Researcher: The target is the activator of Hsp90 ATPase 1 family protein from Toxoplasma gondii.

Target sequence: MATQICVEELFAVPAHVLYEAFLDPHQMMRVGLGAPAEIDPKVGGRFSWFNKSIEGEITALTPNKEIQEKWRFAEWEPMVYSDVKMKFDAEESDTTRLTIEQSGIPLTDKFGNGNCDVRVREGWRQHILDRFEKVLGYPRQK

Starting minibinder: MEEKVELTEEEEKVYEEIKELAEKYAKKHGADPDGAFYEMIYPSDDEEAKLMAKFFLENNLYDWYKEKLQ

Predicted starting complex, target first:
Amino acid sequence: MATQICVEELFAVPAHVLYEAFLDPHQMMRVGLGAPAEIDPKVGGRFSWFNKSIEGEITALTPNKEIQEKWRFAEWEPMVYSDVKMKFDAEESDTTRLTIEQSGIPLTDKFGNGNCDVRVREGWRQHILDRFEKVLGYPRQK
Amino acid sequence: MEEKVELTEEEEKVYEEIKELAEKYAKKHGADPDGAFYEMIYPSDDEEAKLMAKFFLENNLYDWYKEKLQ
């Protein structure tokens, strides 16, 4: 059995800025506070983030609109991936609503710890998107 | 073959304080210290953790991150 989450944030930047940040290893490294990041920014390309603590494969790209990925924490059982869909909806001039939908999150990690969905949500909100604002300088609204 | 990161006294304090706070934060969230979620908070590789301390001071992020982990 698996769980899912949805995270939403409004950023005062154009959609291409957010979209490109998720595909740029330099911006990914900055979000990781210096941790290595790699990405082959094409469908079928693999990525790693936070020194391989997150890894996966890009499964679909719609420029400036949507990214889909197979995505896992390294602490999940081997070969267990969730499915991520990131949507970038341009709203008022120079604002973008980012929606992250993620399904197939396992109930427990390989150490037997539950609450994988809580840690995924916290990872997105507190350790990625908060850093988009604080480290990359993309202001959040509301 | 081993690269050694040298820290100033100020950087050493940053390194030690953030490490302690990150461990407490991870425990509060039910994360294994050897797990991937902990790595999002603090690098498990010691040399990378030293570089993170330099990153915080170079970018004036230390006070923010310390508060965030509390």

Every structure and binding outcome here is a prediction, with no measurement behind it.

Does Gly35Lys/Phe56Tyr/Tyr65Arg in the binder make the association less stable?

Modeller: Yes, it is predicted to be less stable, so the start remains our template, the best design so far. There, binder Phe56 and Tyr65 rest against target Leu33, and Tyr65 hydrogen-bonds to target Arg131. A second arginine might repel Arg131, but this candidate has no reliable pose to check.

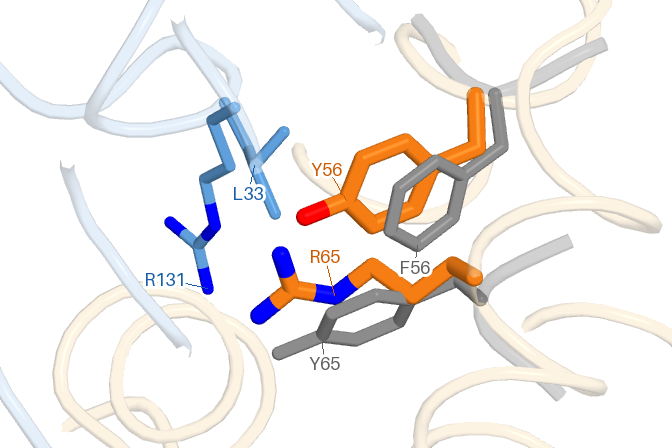
Tyr65Arg and Phe56Tyr overlaid on the earlier pose near target Leu33 and Arg131, with old side chains gray, new ones orange and target residues blue. The close-ups each come from a single predicted structure, whose polar contacts are dashed; the discussion ignores those that don't recur across predictions.

Researcher: Does Asp34Asn weaken or strengthen the association?

Modeller: It strengthens the predicted association and becomes the template. Neither residue makes a lasting target contact from this loop. Elsewhere, binder Glu48 gains packing against target Asn51, while contacts with target His127 and Arg131 are lost. Removing a negative charge may help, but the contacts offer no clear explanation.

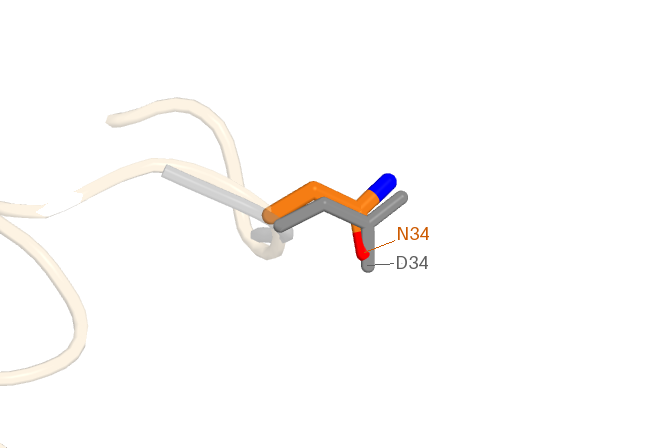
Asp34Asn, with no target residue near enough to draw.

Researcher: Is binding lower or higher after Phe55Met/Lys68Arg?

Modeller: Much lower, as modelled. Binder Phe55, in helix 3, lies against target Arg30 and Leu33, whereas methionine keeps only Leu33. Arginine at 68 preserves the salt bridge to target Asp130 but loses the hydrogen bonds to target Gln126. Either loss could matter.

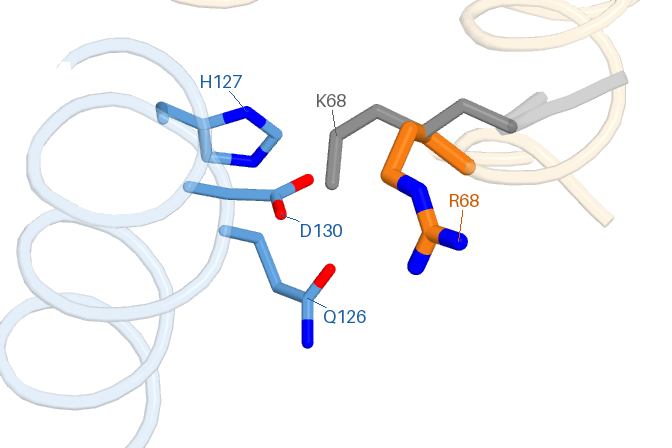
Lys68Arg beside target Gln126, His127 and Asp130.

Researcher: Is Ala36Ile/Glu48Ala worse at binding than the template?

Modeller: Yes, it is predicted to be far worse, with no dependable pose. Binder Ala36, in helix 2, nestles against target Ser53, Phe73 and Glu75, where branched isoleucine may not fit. Alanine at 48 also lacks the polar group for hydrogen bonding to target Asn51.

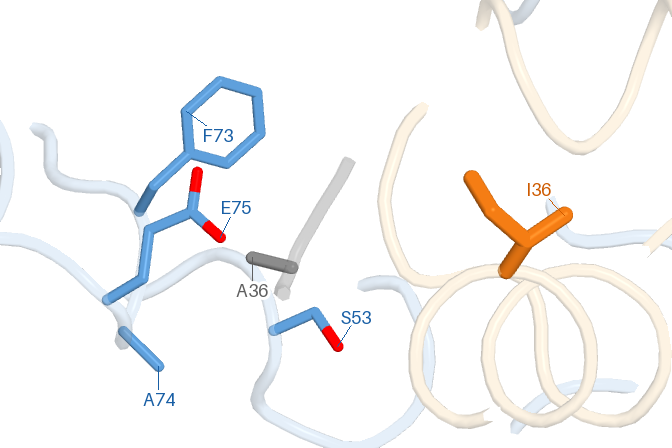
Ala36Ile overlaid on the earlier pose near target Ser53, Phe73, Ala74 and Glu75.

Researcher: Does Phe55Tyr/Leu61Arg/Lys68Ile make the complex less stable?

Modeller: Yes, computed stability falls sharply, and the binder's placement is uncertain. The mutations add a hydroxyl to the ring beside target Leu33, put a positive charge where binder Leu61 meets target Lys134 and Val135, and remove the partner of target Asp130. Their effects cannot be separated.

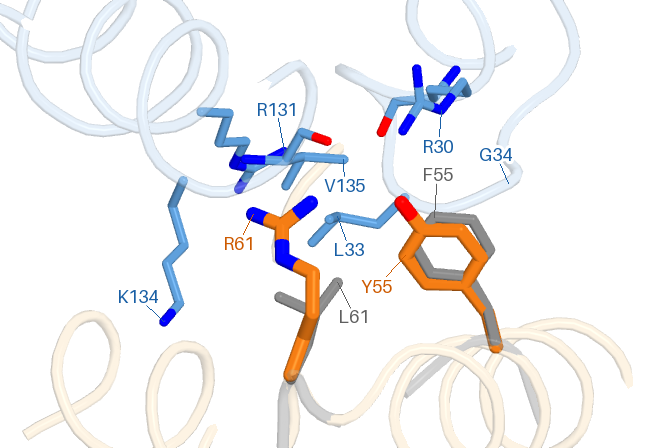
Phe55Tyr and Leu61Arg overlaid on the earlier pose near target Arg30, Leu33, Lys134 and Val135.

Researcher: Does Ile41Leu/Glu48His/Phe55Met weaken or strengthen the association?

Modeller: It greatly weakens the predicted association, leaving no trustworthy pose. Binder Ile41 only grazes target His127, so the likelier costs are replacing Glu48 beside target Asn51 and Phe55 beside target Arg30 and Leu33.

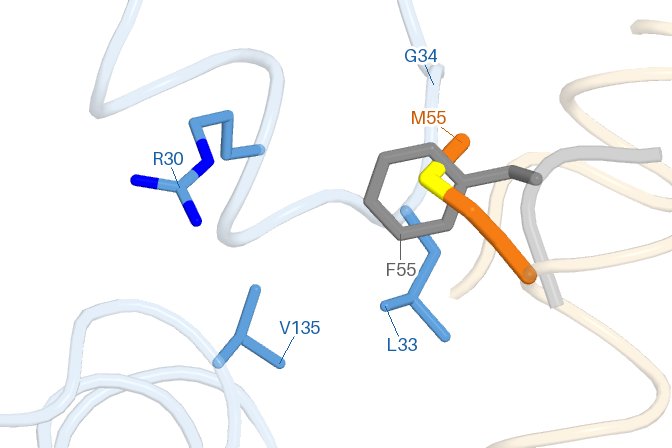
Phe55Met beside target Arg30, Leu33, Gly34 and Val135.

Researcher: Is binding lower or higher after His29Tyr/Trp64Tyr?

Modeller: Predicted binding is far lower, and the new contacts are uncertain. In the template, His29 just brushes target Glu122, while Trp64 in helix 4 leans on target Lys134. Tyrosine's smaller ring may cover that lysine's hydrocarbon chain less well.

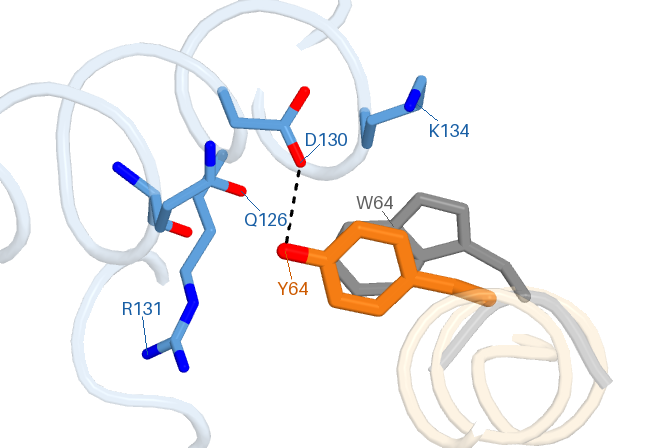
Trp64Tyr beside target Gln126, Asp130, Arg131 and Lys134.

Researcher: Is Phe37Glu/Lys68Asn a worse binder than the template?

Modeller: No, it is predicted to be better, and both mutations carry forward. Their own contacts do not explain this: Glu37 gives up packing against target Arg119, Glu122 and His127 and sits near Glu122's like charge, while Asn68 lets go of target Gln126 and Asp130. The benefit may lie in helix 3, where binder Glu48, Leu51 and Phe55 newly reach target Ala35, Pro36 and Met29, respectively.

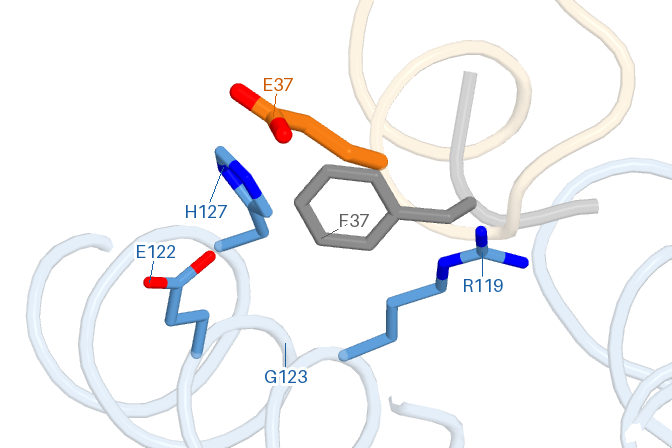
Phe37Glu beside target Arg119, Glu122, Gly123 and His127.

Researcher: Does Met40Trp/Leu61Val make the association less stable?

Modeller: Yes, far less stable in the prediction, with no settled pose. Binder Met40 fills a largely hydrophobic pocket formed by target Phe50, Phe73, Gly123, His127 and Ile128. Rigid tryptophan is probably too bulky there, and the shorter valine at 61 may miss target Val135.

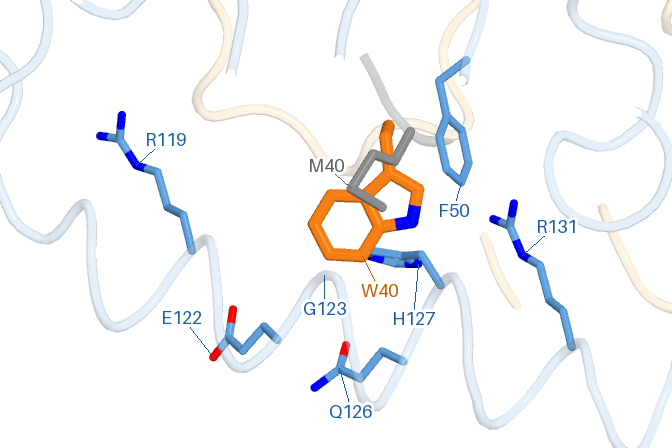
Met40Trp overlaid on the earlier pose near target Phe50, Gly123, His127 and Arg131.

Researcher: Does Glu39Met/Met52Gly weaken or strengthen binding?

Modeller: It weakens modelled binding severely, and no reliable arrangement emerges. Methionine at 39 is ill suited to replace glutamate's hydrogen bond with target Ser53. Binder Met52 only skims target Leu33, but flexible glycine could destabilize helix 3.

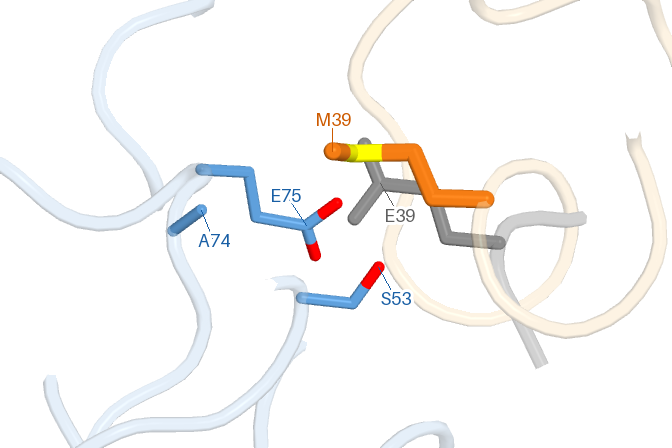
Glu39Met beside target Ser53, Ala74 and Glu75.

Researcher: Is binding lower or higher after Asp45Ala/Phe55Asp?

Modeller: It is expected to be much lower, with the pose unresolved. Binder Phe55 covers target Met29, Arg30, Leu33 and Gly34, and a small, charged aspartate is probably a poor substitute. Alanine at loop position 45 also removes the side chain that hydrogen-bonds to target Asn51.

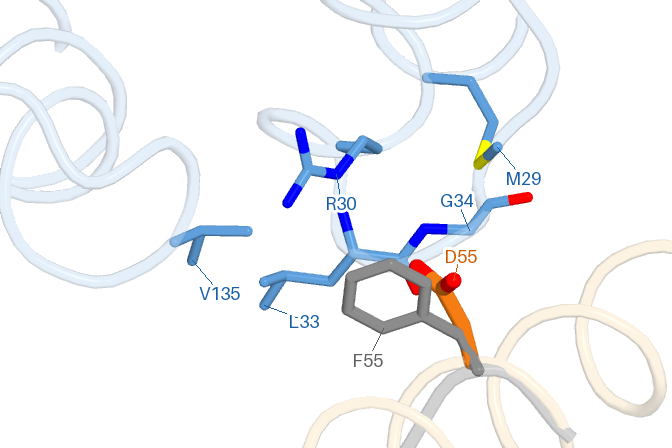
Phe55Asp overlaid on the earlier pose near target Met29, Arg30, Leu33 and Gly34.

Researcher: Is Met40Ser/Glu48Leu worse at binding than the template?

Modeller: Yes, far worse by prediction, and it cannot be placed with confidence. Small, polar serine would likely leave the pocket at target Phe50 and Phe73 underfilled, while leucine's side chain cannot hydrogen-bond to target Asn51.

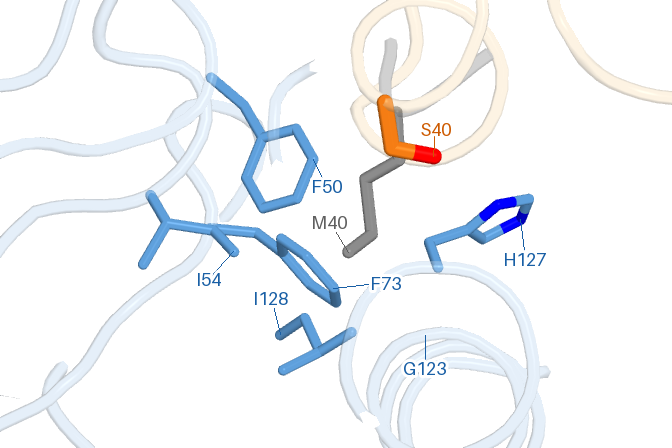
Met40Ser among target Phe50, Ile54, Phe73, His127 and Ile128.

Researcher: Does Asp32His/Asn34Lys/Asn68Lys make the complex less stable?

Modeller: No, it is computed to be more stable, making this candidate the template. Lys68 restores the salt bridge to target Asp130. Neither His32 nor Lys34 holds a steady contact, and Asn34's packing against target Phe111 disappears. Binder Phe55 and Leu61 also gain target Val135 and Lys134, respectively, so the salt bridge may be only part of the reason.

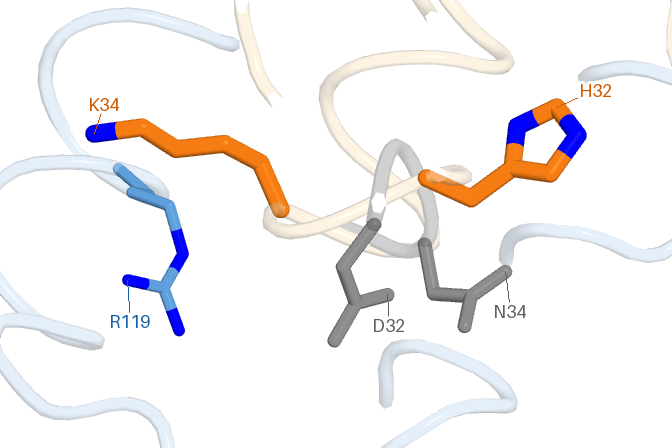
Asn34Lys and Asp32His near target Arg119, with the earlier binder overlaid on this candidate's pose.

Researcher: Does Phe55Met alone weaken or strengthen the association?

Modeller: It weakens the predicted association greatly. Methionine keeps target Arg30 and Leu33 but loses target Met29, Gly34 and Val135. With the mutation isolated, hydrophobicity alone looks insufficient: this patch seems to need a broad, flat ring.

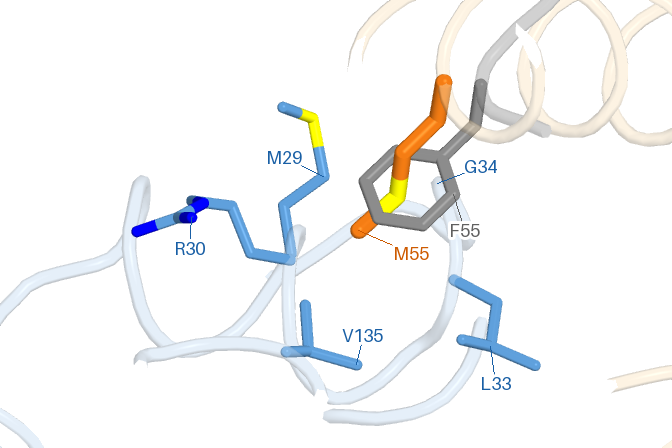
Phe55Met beside target Met29, Arg30, Leu33, Gly34 and Val135.

Researcher: Is binding lower or higher after Lys34Asn/Phe56Leu?

Modeller: Predicted binding is higher, and both mutations enter the template. Asn34 lies against target Phe111 and hydrogen-bonds to target Asn113, while nearby binder His29 and Gly30 gain backbone hydrogen bonds to target Arg119. Leu56 meets target Leu33 as phenylalanine does. A better-seated loop is a plausible cause, though leucine may contribute.

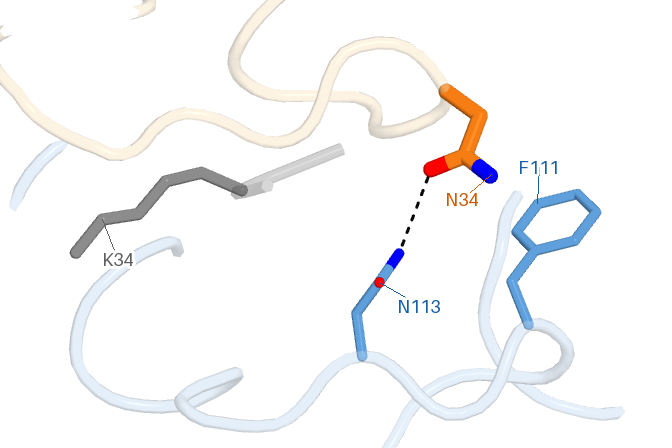
Lys34Asn near target Phe111 and Asn113, with the earlier binder overlaid on this candidate's pose.

Researcher: Is Glu39Arg/Glu48Arg/Tyr65Asp a worse binder than the template?

Modeller: Yes, it is modelled as far worse. Arg39 gains a hydrogen bond to target Ser53, but Arg48 leaves target Asn51 for target Pro36. Asp65 loses tyrosine's hydrogen bond to target Arg131 and scarcely reaches target Leu33. Contacts with target Gly114 and Arg119 also slip, and these losses probably outweigh the gains.

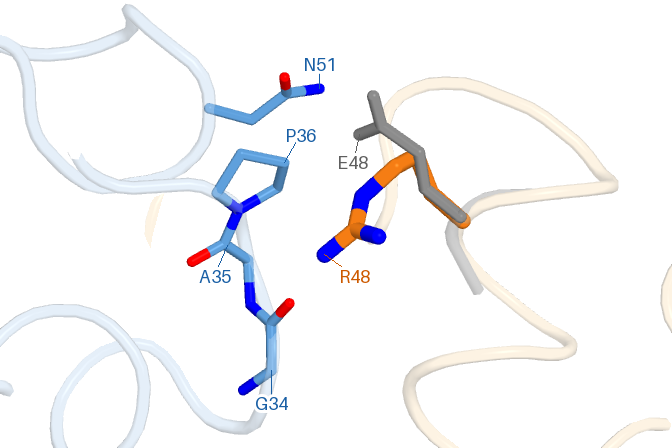
Glu48Arg beside target Gly34, Ala35, Pro36 and Asn51.

Researcher: Does Glu39Asp/Met40Ile make the association less stable?

Modeller: Yes, predicted stability drops. Asp39 gains a hydrogen bond to target Ser53. Ile40 retains target Phe50, Phe73 and His127 but loses target Ile54, Gly123 and Ile128, suggesting that a shorter, branched chain fills the pocket less fully than methionine.

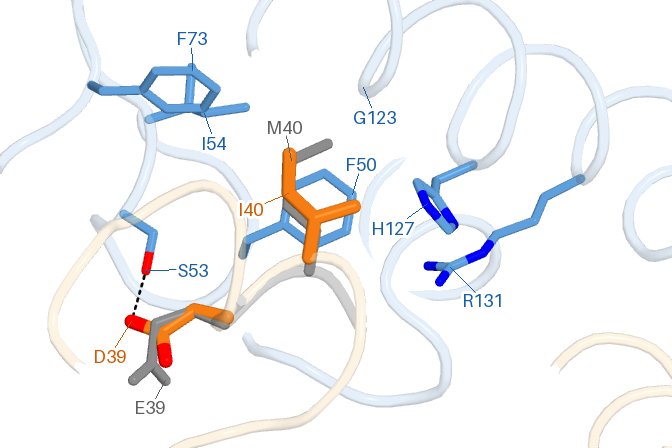
Met40Ile and Glu39Asp near target Phe50, Ser53, Ile54, Phe73 and His127.

Researcher: Which design is best overall?

Modeller: The template carrying Asp32His/Asp34Asn/Phe37Glu/Phe56Leu relative to the start, with far better predicted binding than that first design.

Its sequence: MEEKVELTEEEEKVYEEIKELAEKYAKKHGAHPNGAEYEMIYPSDDEEAKLMAKFLLENNLYDWYKEKLQ

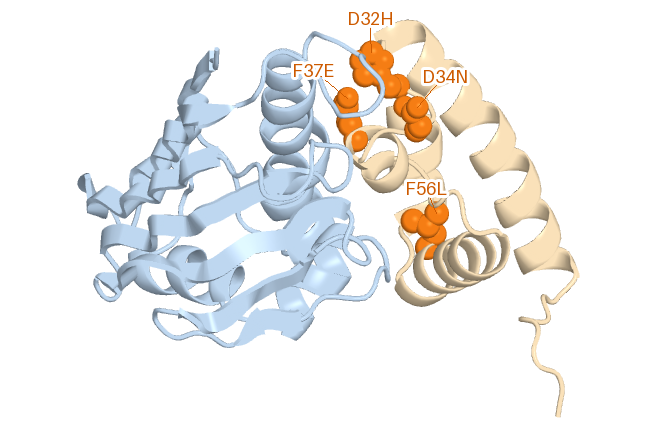
The whole final complex, with the target pale blue, the binder pale orange and side chains that differ from the start as orange spheres.

Researcher: What does this target want from a binder?

Modeller: The predictions favor a long, flexible methionine at binder position 40 for the pocket around target Phe50 and Phe73, and phenylalanine at 55 across target Met29, Arg30, Leu33 and Gly34. Phe55 has the cleaner evidence, since Met40 changes only alongside other positions. Binder Met52, Leu56, Leu61, Trp64 and Tyr65 extend the nonpolar cover over target Leu33 and Val135.

Around that core, they favor a small alanine at 36 and matched polar groups: Asn34 for target Asn113, Glu48 for target Asn51 and Tyr65 for target Arg131. In the best design, binder Glu37 and Lys68 form salt bridges with target Arg119 and Asp130, respectively, though neither benefit is isolated.

They disfavor losing the ring at 55 and, judging from combined mutations, resizing 40, adding bulk at 36, putting glycine in helix 3, or placing charges at 55, 61 or 65.